# Shaping a minibinder against an Enterococcus DUF2007 protein

We begin with a helical minibinder of 64 residues, resting its second and third helices, and the loop between them, against a DUF2007 domain-containing protein from Enterococcus.

Here is the target, possibly one domain of the full protein: MKDKPQMIRASIDTRFLNQYIKMLIPAIQRKFDVEPGIEGSLFSETNSIDEMHILFLSTDEQAQDIFDFINSKWQFESEPILAS

And here is our starting binder: SPRREYLRRRAEELQRRLRALSSDSPQVRKAKSSVQMLLDHHEYFLESALEENLNKIERFIDRQ

Predicted starting complex, target first:
Amino acid sequence: MKDKPQMIRASIDTRFLNQYIKMLIPAIQRKFDVEPGIEGSLFSETNSIDEMHILFLSTDEQAQDIFDFINSKWQFESEPILAS
Amino acid sequence: SPRREYLRRRAEELQRRLRALSSDSPQVRKAKSSVQMLLDHHEYFLESALEENLNKIERFIDRQ
């Protein structure tokens, strides 16, 4: 199985974004040995809901495992939304 | 990466400009918080995401 670009979309209140970056991203790195990156807006003139994209290289099977891991942790604040 | 270091230094400069503003509006406070978060976690953001966030903050500062 070959690694390919994967993306997980998560809707997150920007007030908690620091906590999620600090805790969740390193946990994914450690558990799955991937290098996740973040795309998303931290500053907006409006109060629109910001979406965080978590990007990484993995097999489809590993991406599902990462999604399940995030979903188990994220139940507290919001649910990640898988990209199609 | 030279590009990532450049963006980090750019964030530090915007932070200095924000601290020099006399305004303490909610938007100025949010911009300060956003720049600090970018500085604290720059290694986790894609370089394009860093740049876009810094561009937005810079445009906001220029309008102050």

The binder's K30, A31, I57 and F60 surround target F43, while its N53 hydrogen-bonds to the backbone of target G40 and L42. Binder Y44 and L46 pair backbone to backbone with target I38, on a strand, and between them F45 lies against target I21, I38 and L42.

Every structure and binding effect I describe comes from computation, with nothing measured. Each candidate builds on the current lead, the best design so far.

## N53Y and I57Y

When you put N53Y and I57Y into the binder's helix 3, predicted affinity falls. The original residues hold the target's G40 to F43 loop, but with two tyrosines the binder cannot be placed reliably. Crowding is plausible, though we cannot blame either ring alone. We keep the starting design.

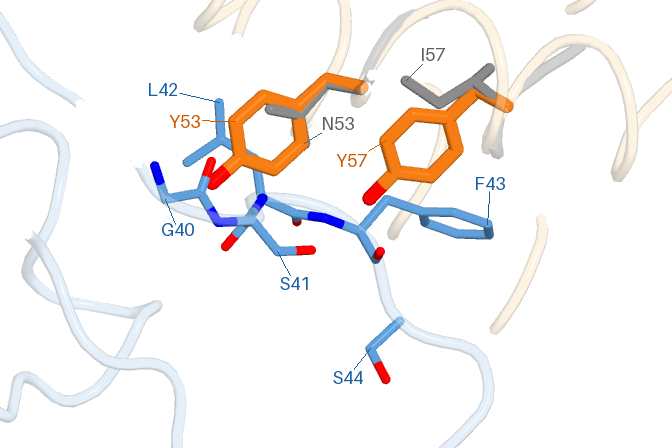
N53Y and I57Y are overlaid on the earlier pose beside target G40 to S44, with old side chains gray, new ones orange and target residues blue. Each close-up shows one of several predicted models, with close polar atoms joined by dashes; the discussion ignores those that don't recur across predictions.

## K30T and F45S

Were the binder to take on K30T and F45S, the expected result would be a loss of binding. No dependable pose emerges. In helix 2, K30 normally touches target F43, while the loop's F45 covers a hydrophobic patch that serine is probably too small and polar to fill. Neither substitution stays.

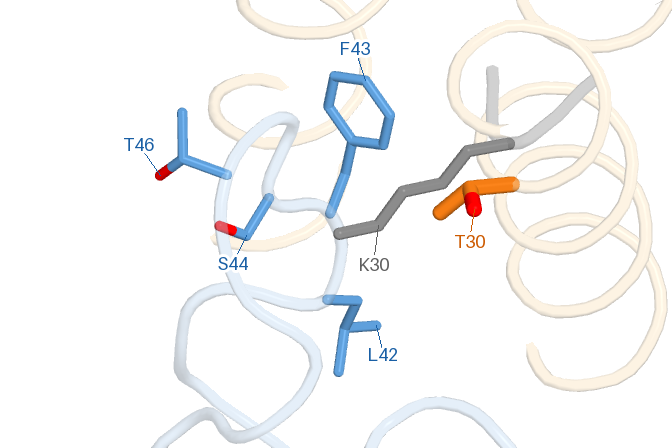
K30T appears beside target L42, F43 and S44.

## K30R and A31L

In the K30R and A31L candidate, modelled binding is weaker than in the current lead. Both helix 2 positions border target F43, and both side chains grow. Perhaps that leaves the ring too little room, but the pose is too uncertain to say. We drop both.

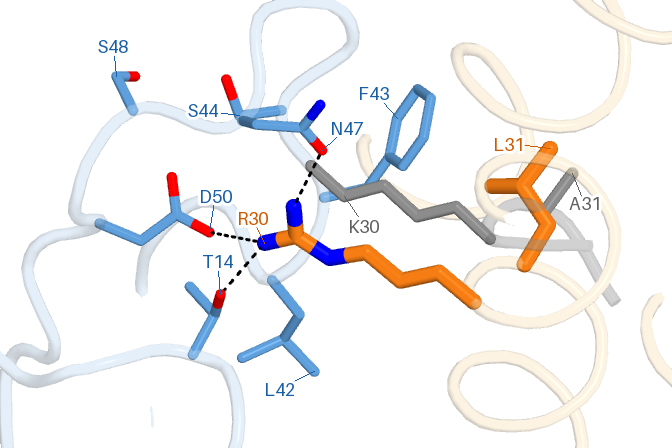
K30R and A31L are shown with target T14, F43, S44 and D50.

## H41E and Y44H

Put H41E and Y44H into helix 2, and predicted affinity roughly holds. Glutamate keeps contact with target I21 but loses K22 and the hydrogen bond to N18. The new histidine lets go of target P26 while preserving the backbone bond to I38. These losses seem tolerable, but the current lead stands.

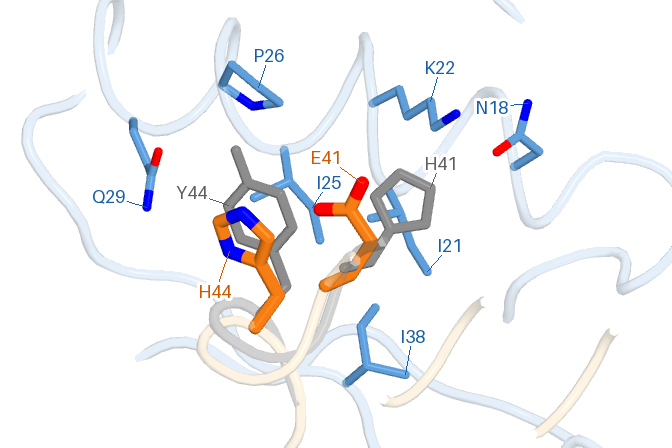
H41E and Y44H face target N18, I21, I25 and I38.

## M37G and N53Q

Were we to make M37G and N53Q, computed binding would weaken, and we get no trustworthy pose. Glycine removes the helix 2 side chain that covers target L17, N18 and L42. Glutamine, one carbon longer than asparagine, may misplace the amide that bonds to the target's backbone. Either could be responsible, and we take neither.

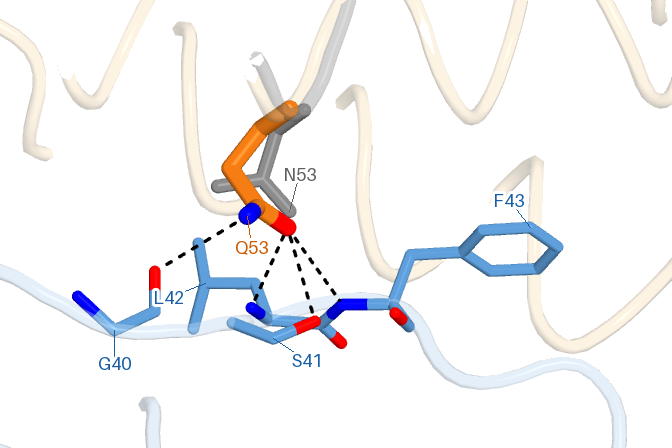
N53Q is shown near target G40, S41, L42 and F43.

## S33A

In the S33A candidate, predicted binding is about as strong as in the current lead. Neither serine nor alanine at this helix 2 position touches the target consistently here, which fits the result. We keep the serine.

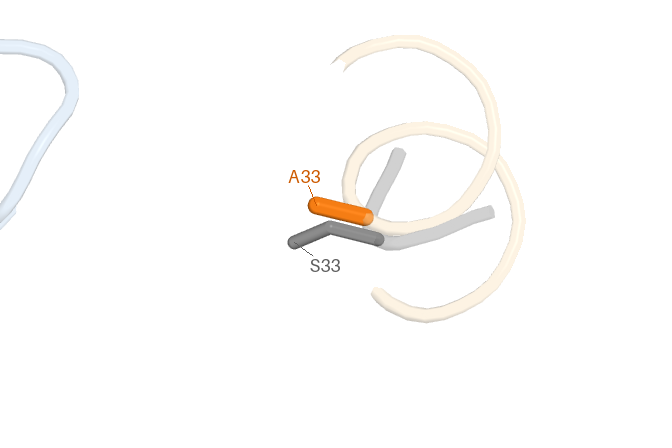
S33A is shown with no target residue near enough to draw.

## S34T and H41N

When you put S34T and H41N into helix 2, predicted affinity rises. Threonine gives up serine's hydrogen bond to the backbone of target L42, but its extra methyl group suits a hydrophobic spot, and it touches both L42 and F43. Asparagine keeps the hydrogen bond to target N18 and releases target K22, which now forms a salt bridge with binder D40. We cannot divide the credit, and both substitutions enter the current lead.

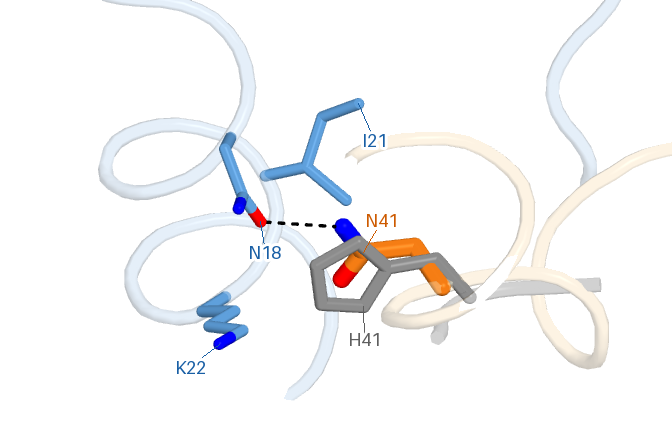
H41N appears with target N18, I21 and K22.

## L46F

Were the binder to take on L46F, we would expect an improvement in binding. In the current lead, this loop leucine touches target E39 and bonds through its backbone to I38. Phenylalanine preserves that bond and spreads across target G37, I38, E39 and L55. The broad, flat ring probably covers these strands more fully. Here the gain belongs to a single substitution, and we carry it forward.

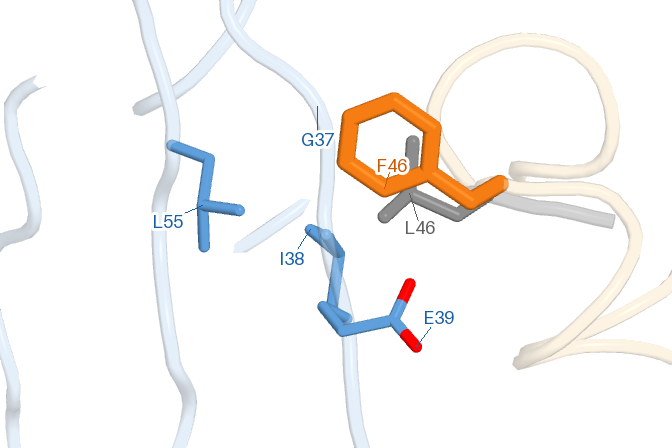
L46F is shown against target G37, I38, E39 and L55.

## K30H and K56H

With K30H and K56H, the modelled hold on the target is weaker than the current lead's. Binder K30 reaches target T14, bonds to the backbone of S44 and N47, and forms a salt bridge with D50. Histidine, shorter and mostly uncharged, only touches target F43. In helix 3, H56 retains lysine's hydrogen bond to target S41, so I suspect position 30 matters more. Both lysines stay.

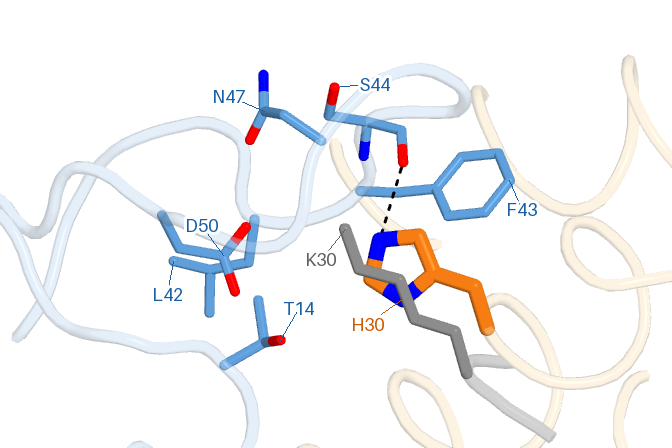
K30H appears among target T14, F43, S44, N47 and D50.

## T34L and Y44F

Put T34L and Y44F into helix 2, and computed affinity falls. Leucine keeps contact with target F43 and adds L42, while phenylalanine keeps tyrosine's contacts and adds target I21, so the local contacts do not explain the drop. Elsewhere, binder M37 leaves target L42, and binder D40 loses its salt bridge with target K22, perhaps because the helix shifts. We set both substitutions aside.

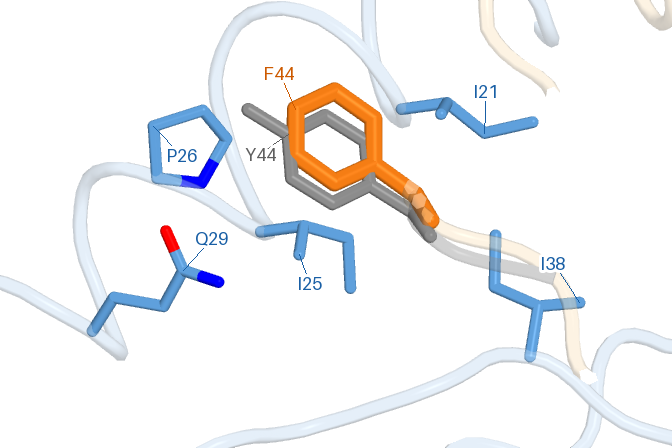
Y44F is shown beside target I21, I25, P26 and I38.

## N55S and I57V

Were helix 3 to take on N55S and I57V, predicted binding would improve. Position 55 makes no lasting contact either way, and valine touches target F43 just as isoleucine does. Binder A49 gains a backbone hydrogen bond to target E39. The smaller valine may let the helix settle, though the contacts leave the cause open. Both substitutions join the current lead.

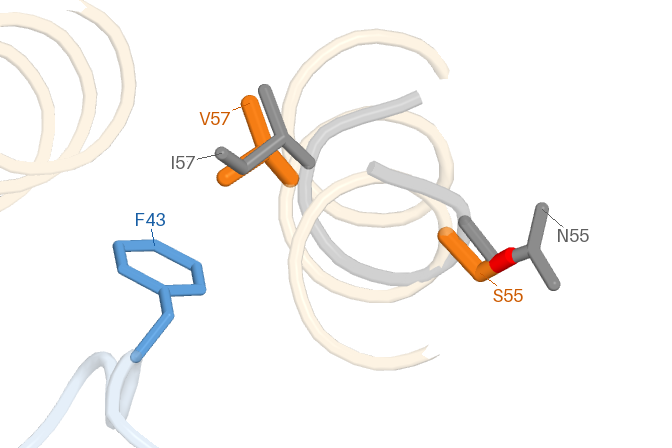
I57V and N55S are shown with target F43.

## N41H and F46S

In the N41H and F46S candidate, modelled binding is far weaker than in the current lead. Serine keeps the backbone bond to target I38 and adds a hydrogen bond to E39, but uncovers G37 and L55. Histidine still bonds to target N18, yet it also touches target K22, and binder D40 loses its salt bridge there. Both the missing ring and the broken ion pair may contribute. We keep N41 and F46.

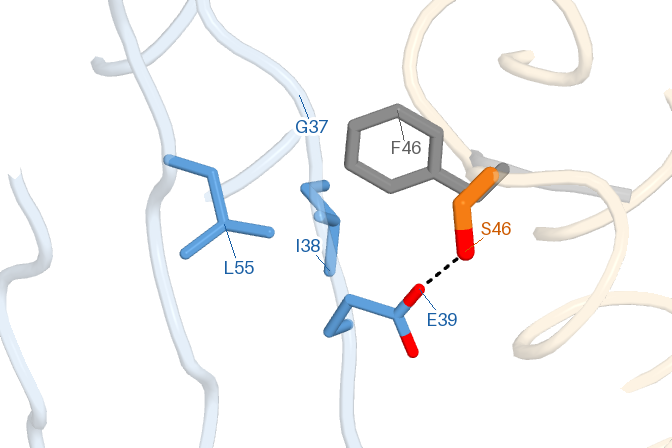
F46S appears beside target G37, I38, E39 and L55.

## N53R and R63V

When you put N53R and R63V into helix 3, predicted affinity falls steeply, and the binder's placement becomes uncertain. Binder N53 bonds to the backbone of target G40, L42 and F43, a close fit that a long arginine probably cannot reproduce. Nor can valine replace the salt bridge from binder R63 to target E45. We discard the pair.

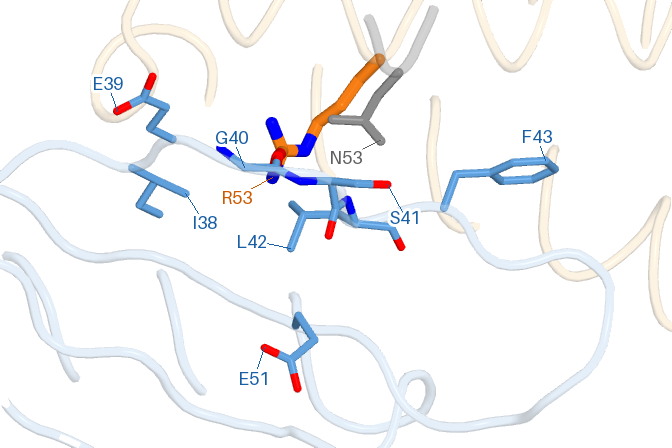
N53R is shown with target I38 through F43 and E51.

## S33A and M37G

Were the binder to take on S33A and M37G, the expected result would be better binding. Where serine has no steady partner, alanine now touches target R15. Glycine gives up methionine's packing against target L17, N18, I21 and L42, and only grazes the first two, so contacts hardly explain the gain. Notice that S33A alone is neutral in the starting design, and M37G loses there alongside N53Q. That casts suspicion on the glutamine, although the surrounding design differs. We carry both substitutions forward.

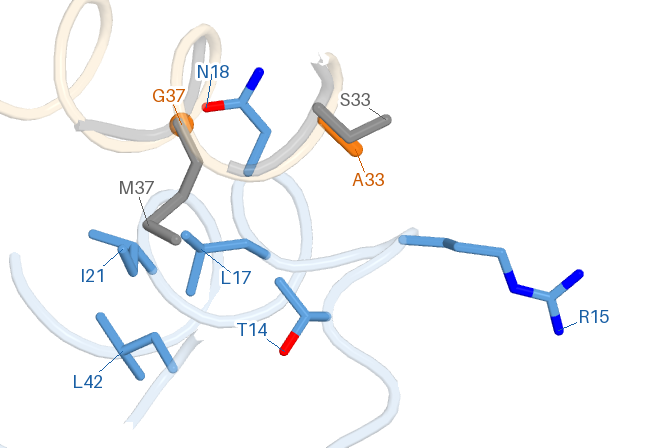
M37G and S33A appear near target R15, L17, N18, I21 and L42.

## A49N and N53F

In the A49N and N53F candidate, computed binding is much weaker than in the current lead, with no reliable pose to inspect. In helix 3, the small A49 sits against target E39, where asparagine may crowd it. Phenylalanine, meanwhile, cannot supply the side-chain hydrogen bonds that N53 makes to target G40 and L42. Neither substitution stays.

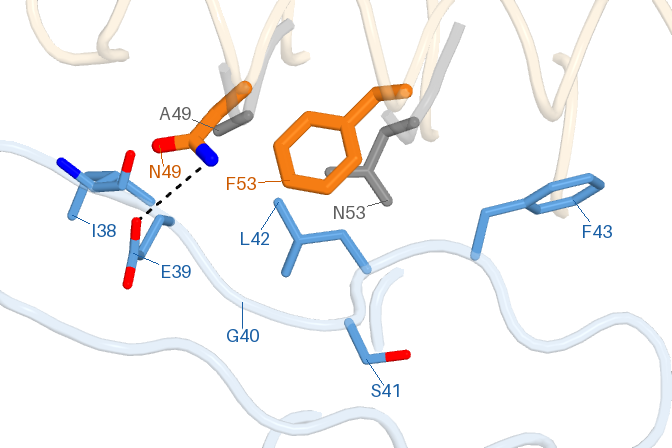
N53F and A49N are shown along target I38 to F43.

## A49R and F60V

Put A49R and F60V into helix 3, and predicted affinity drops sharply. You might expect arginine to pair with alanine's neighbour, target E39, but no convincing arrangement emerges. There may be too little room, and valine may also cover target F43 and E45 less well than the ring it replaces. The current lead stands.

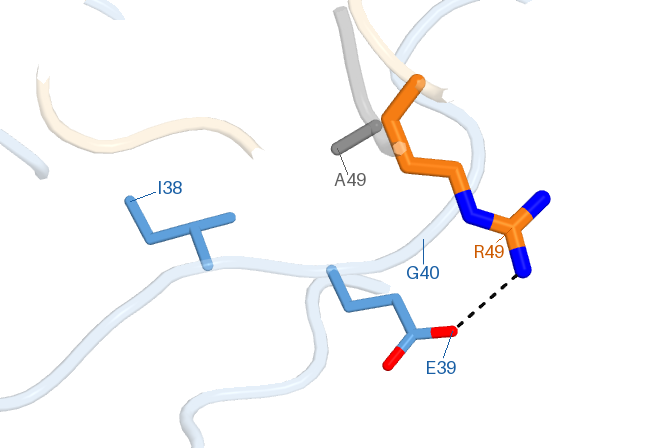
A49R appears beside target I38, E39 and G40.

## G37F and F46R

Were we to make G37F and F46R in the binder, we would expect a large loss of binding. The first puts a bulky ring where glycine just brushes target L17 and N18. The second replaces the ring lying on the target's strands with a flexible, charged chain. Either could disrupt the fit, but the model gives no settled pose to check. We drop both.

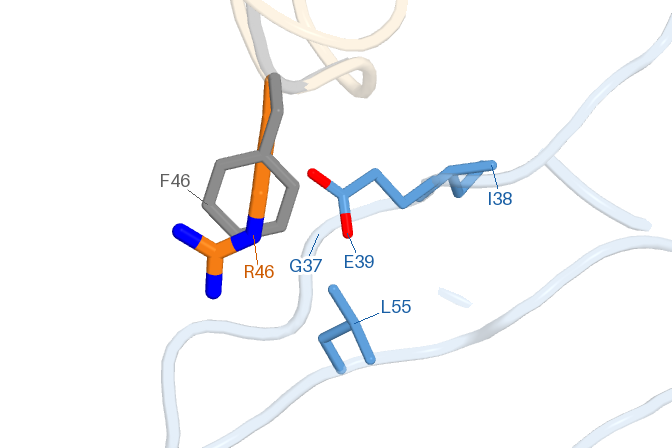
F46R is shown with target G37, I38, E39 and L55.

## K30M and F46D

With K30M and F46D, modelled binding is far weaker than in the current lead. Methionine touches target R15, F43 and S48, but lacks lysine's salt bridge to D50 and hydrogen bond to S44. Aspartate loses most of the ring's packing and the backbone bond to target I38, and brings a negative charge close to target E39. Repulsion there probably adds to the cost. We keep neither.

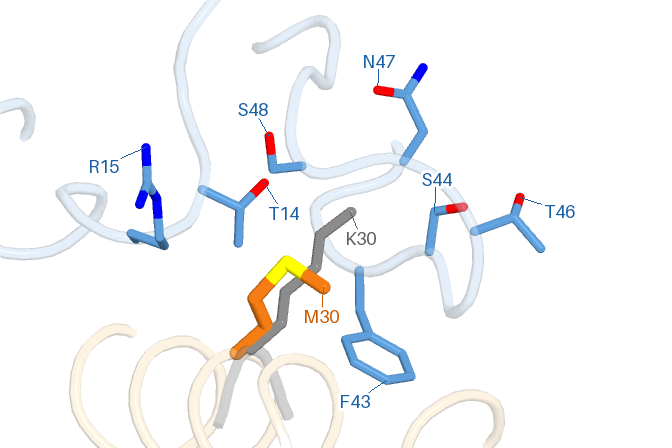
K30M appears among target R15, F43, S44 and S48.

## The resulting design

Our best design is the S33A and M37G candidate, which also carries S34T, H41N, L46F, N55S and I57V. It is predicted to bind far better than the starting design, with a confidently modelled interface.

Here is its sequence: SPRREYLRRRAEELQRRLRALSSDSPQVRKAKATVQGLLDNHEYFFESALEENLSKVERFIDRQ

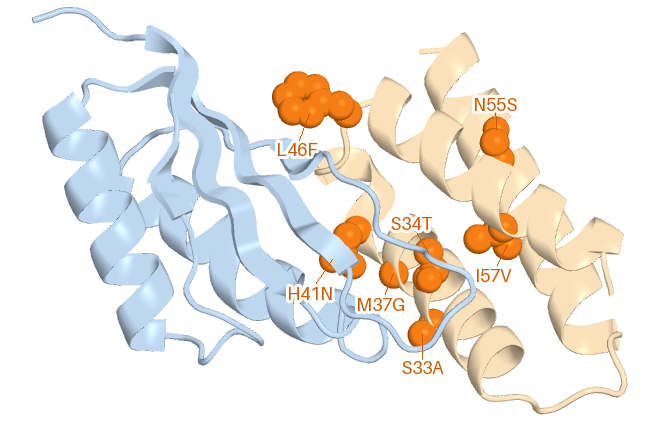
The whole final complex shows the target in pale blue and the binder in pale orange, with side chains that differ from the start as orange spheres.

## What this target wants

The predictions favor hydrophobic cover along the target's strands and neighbouring helix. Binder Y44 and F46 pair with the backbone of target I38, with F45 packed between them. Phenylalanine at 46 has the clearest support, since it improves predicted binding alone, while every candidate with a polar or charged residue there does far worse.

Along the target's loop, the models favor a short amide at binder position 53 to bond with the backbone. They surround target F43 with the binder's compact A31, T34 and V57 and the ring of F60. Around the edges, they favor positive charges at binder K30 and R63, facing target D50 and E45, asparagine at 41 for target N18, and the small A33 and G37 together.

Most substitutions come in pairs, so individual blame remains an inference. Still, the predictions advise against enlarging binder positions 49 and 53, replacing the lysine at 30, or giving up the rings at 45, 46 and 60.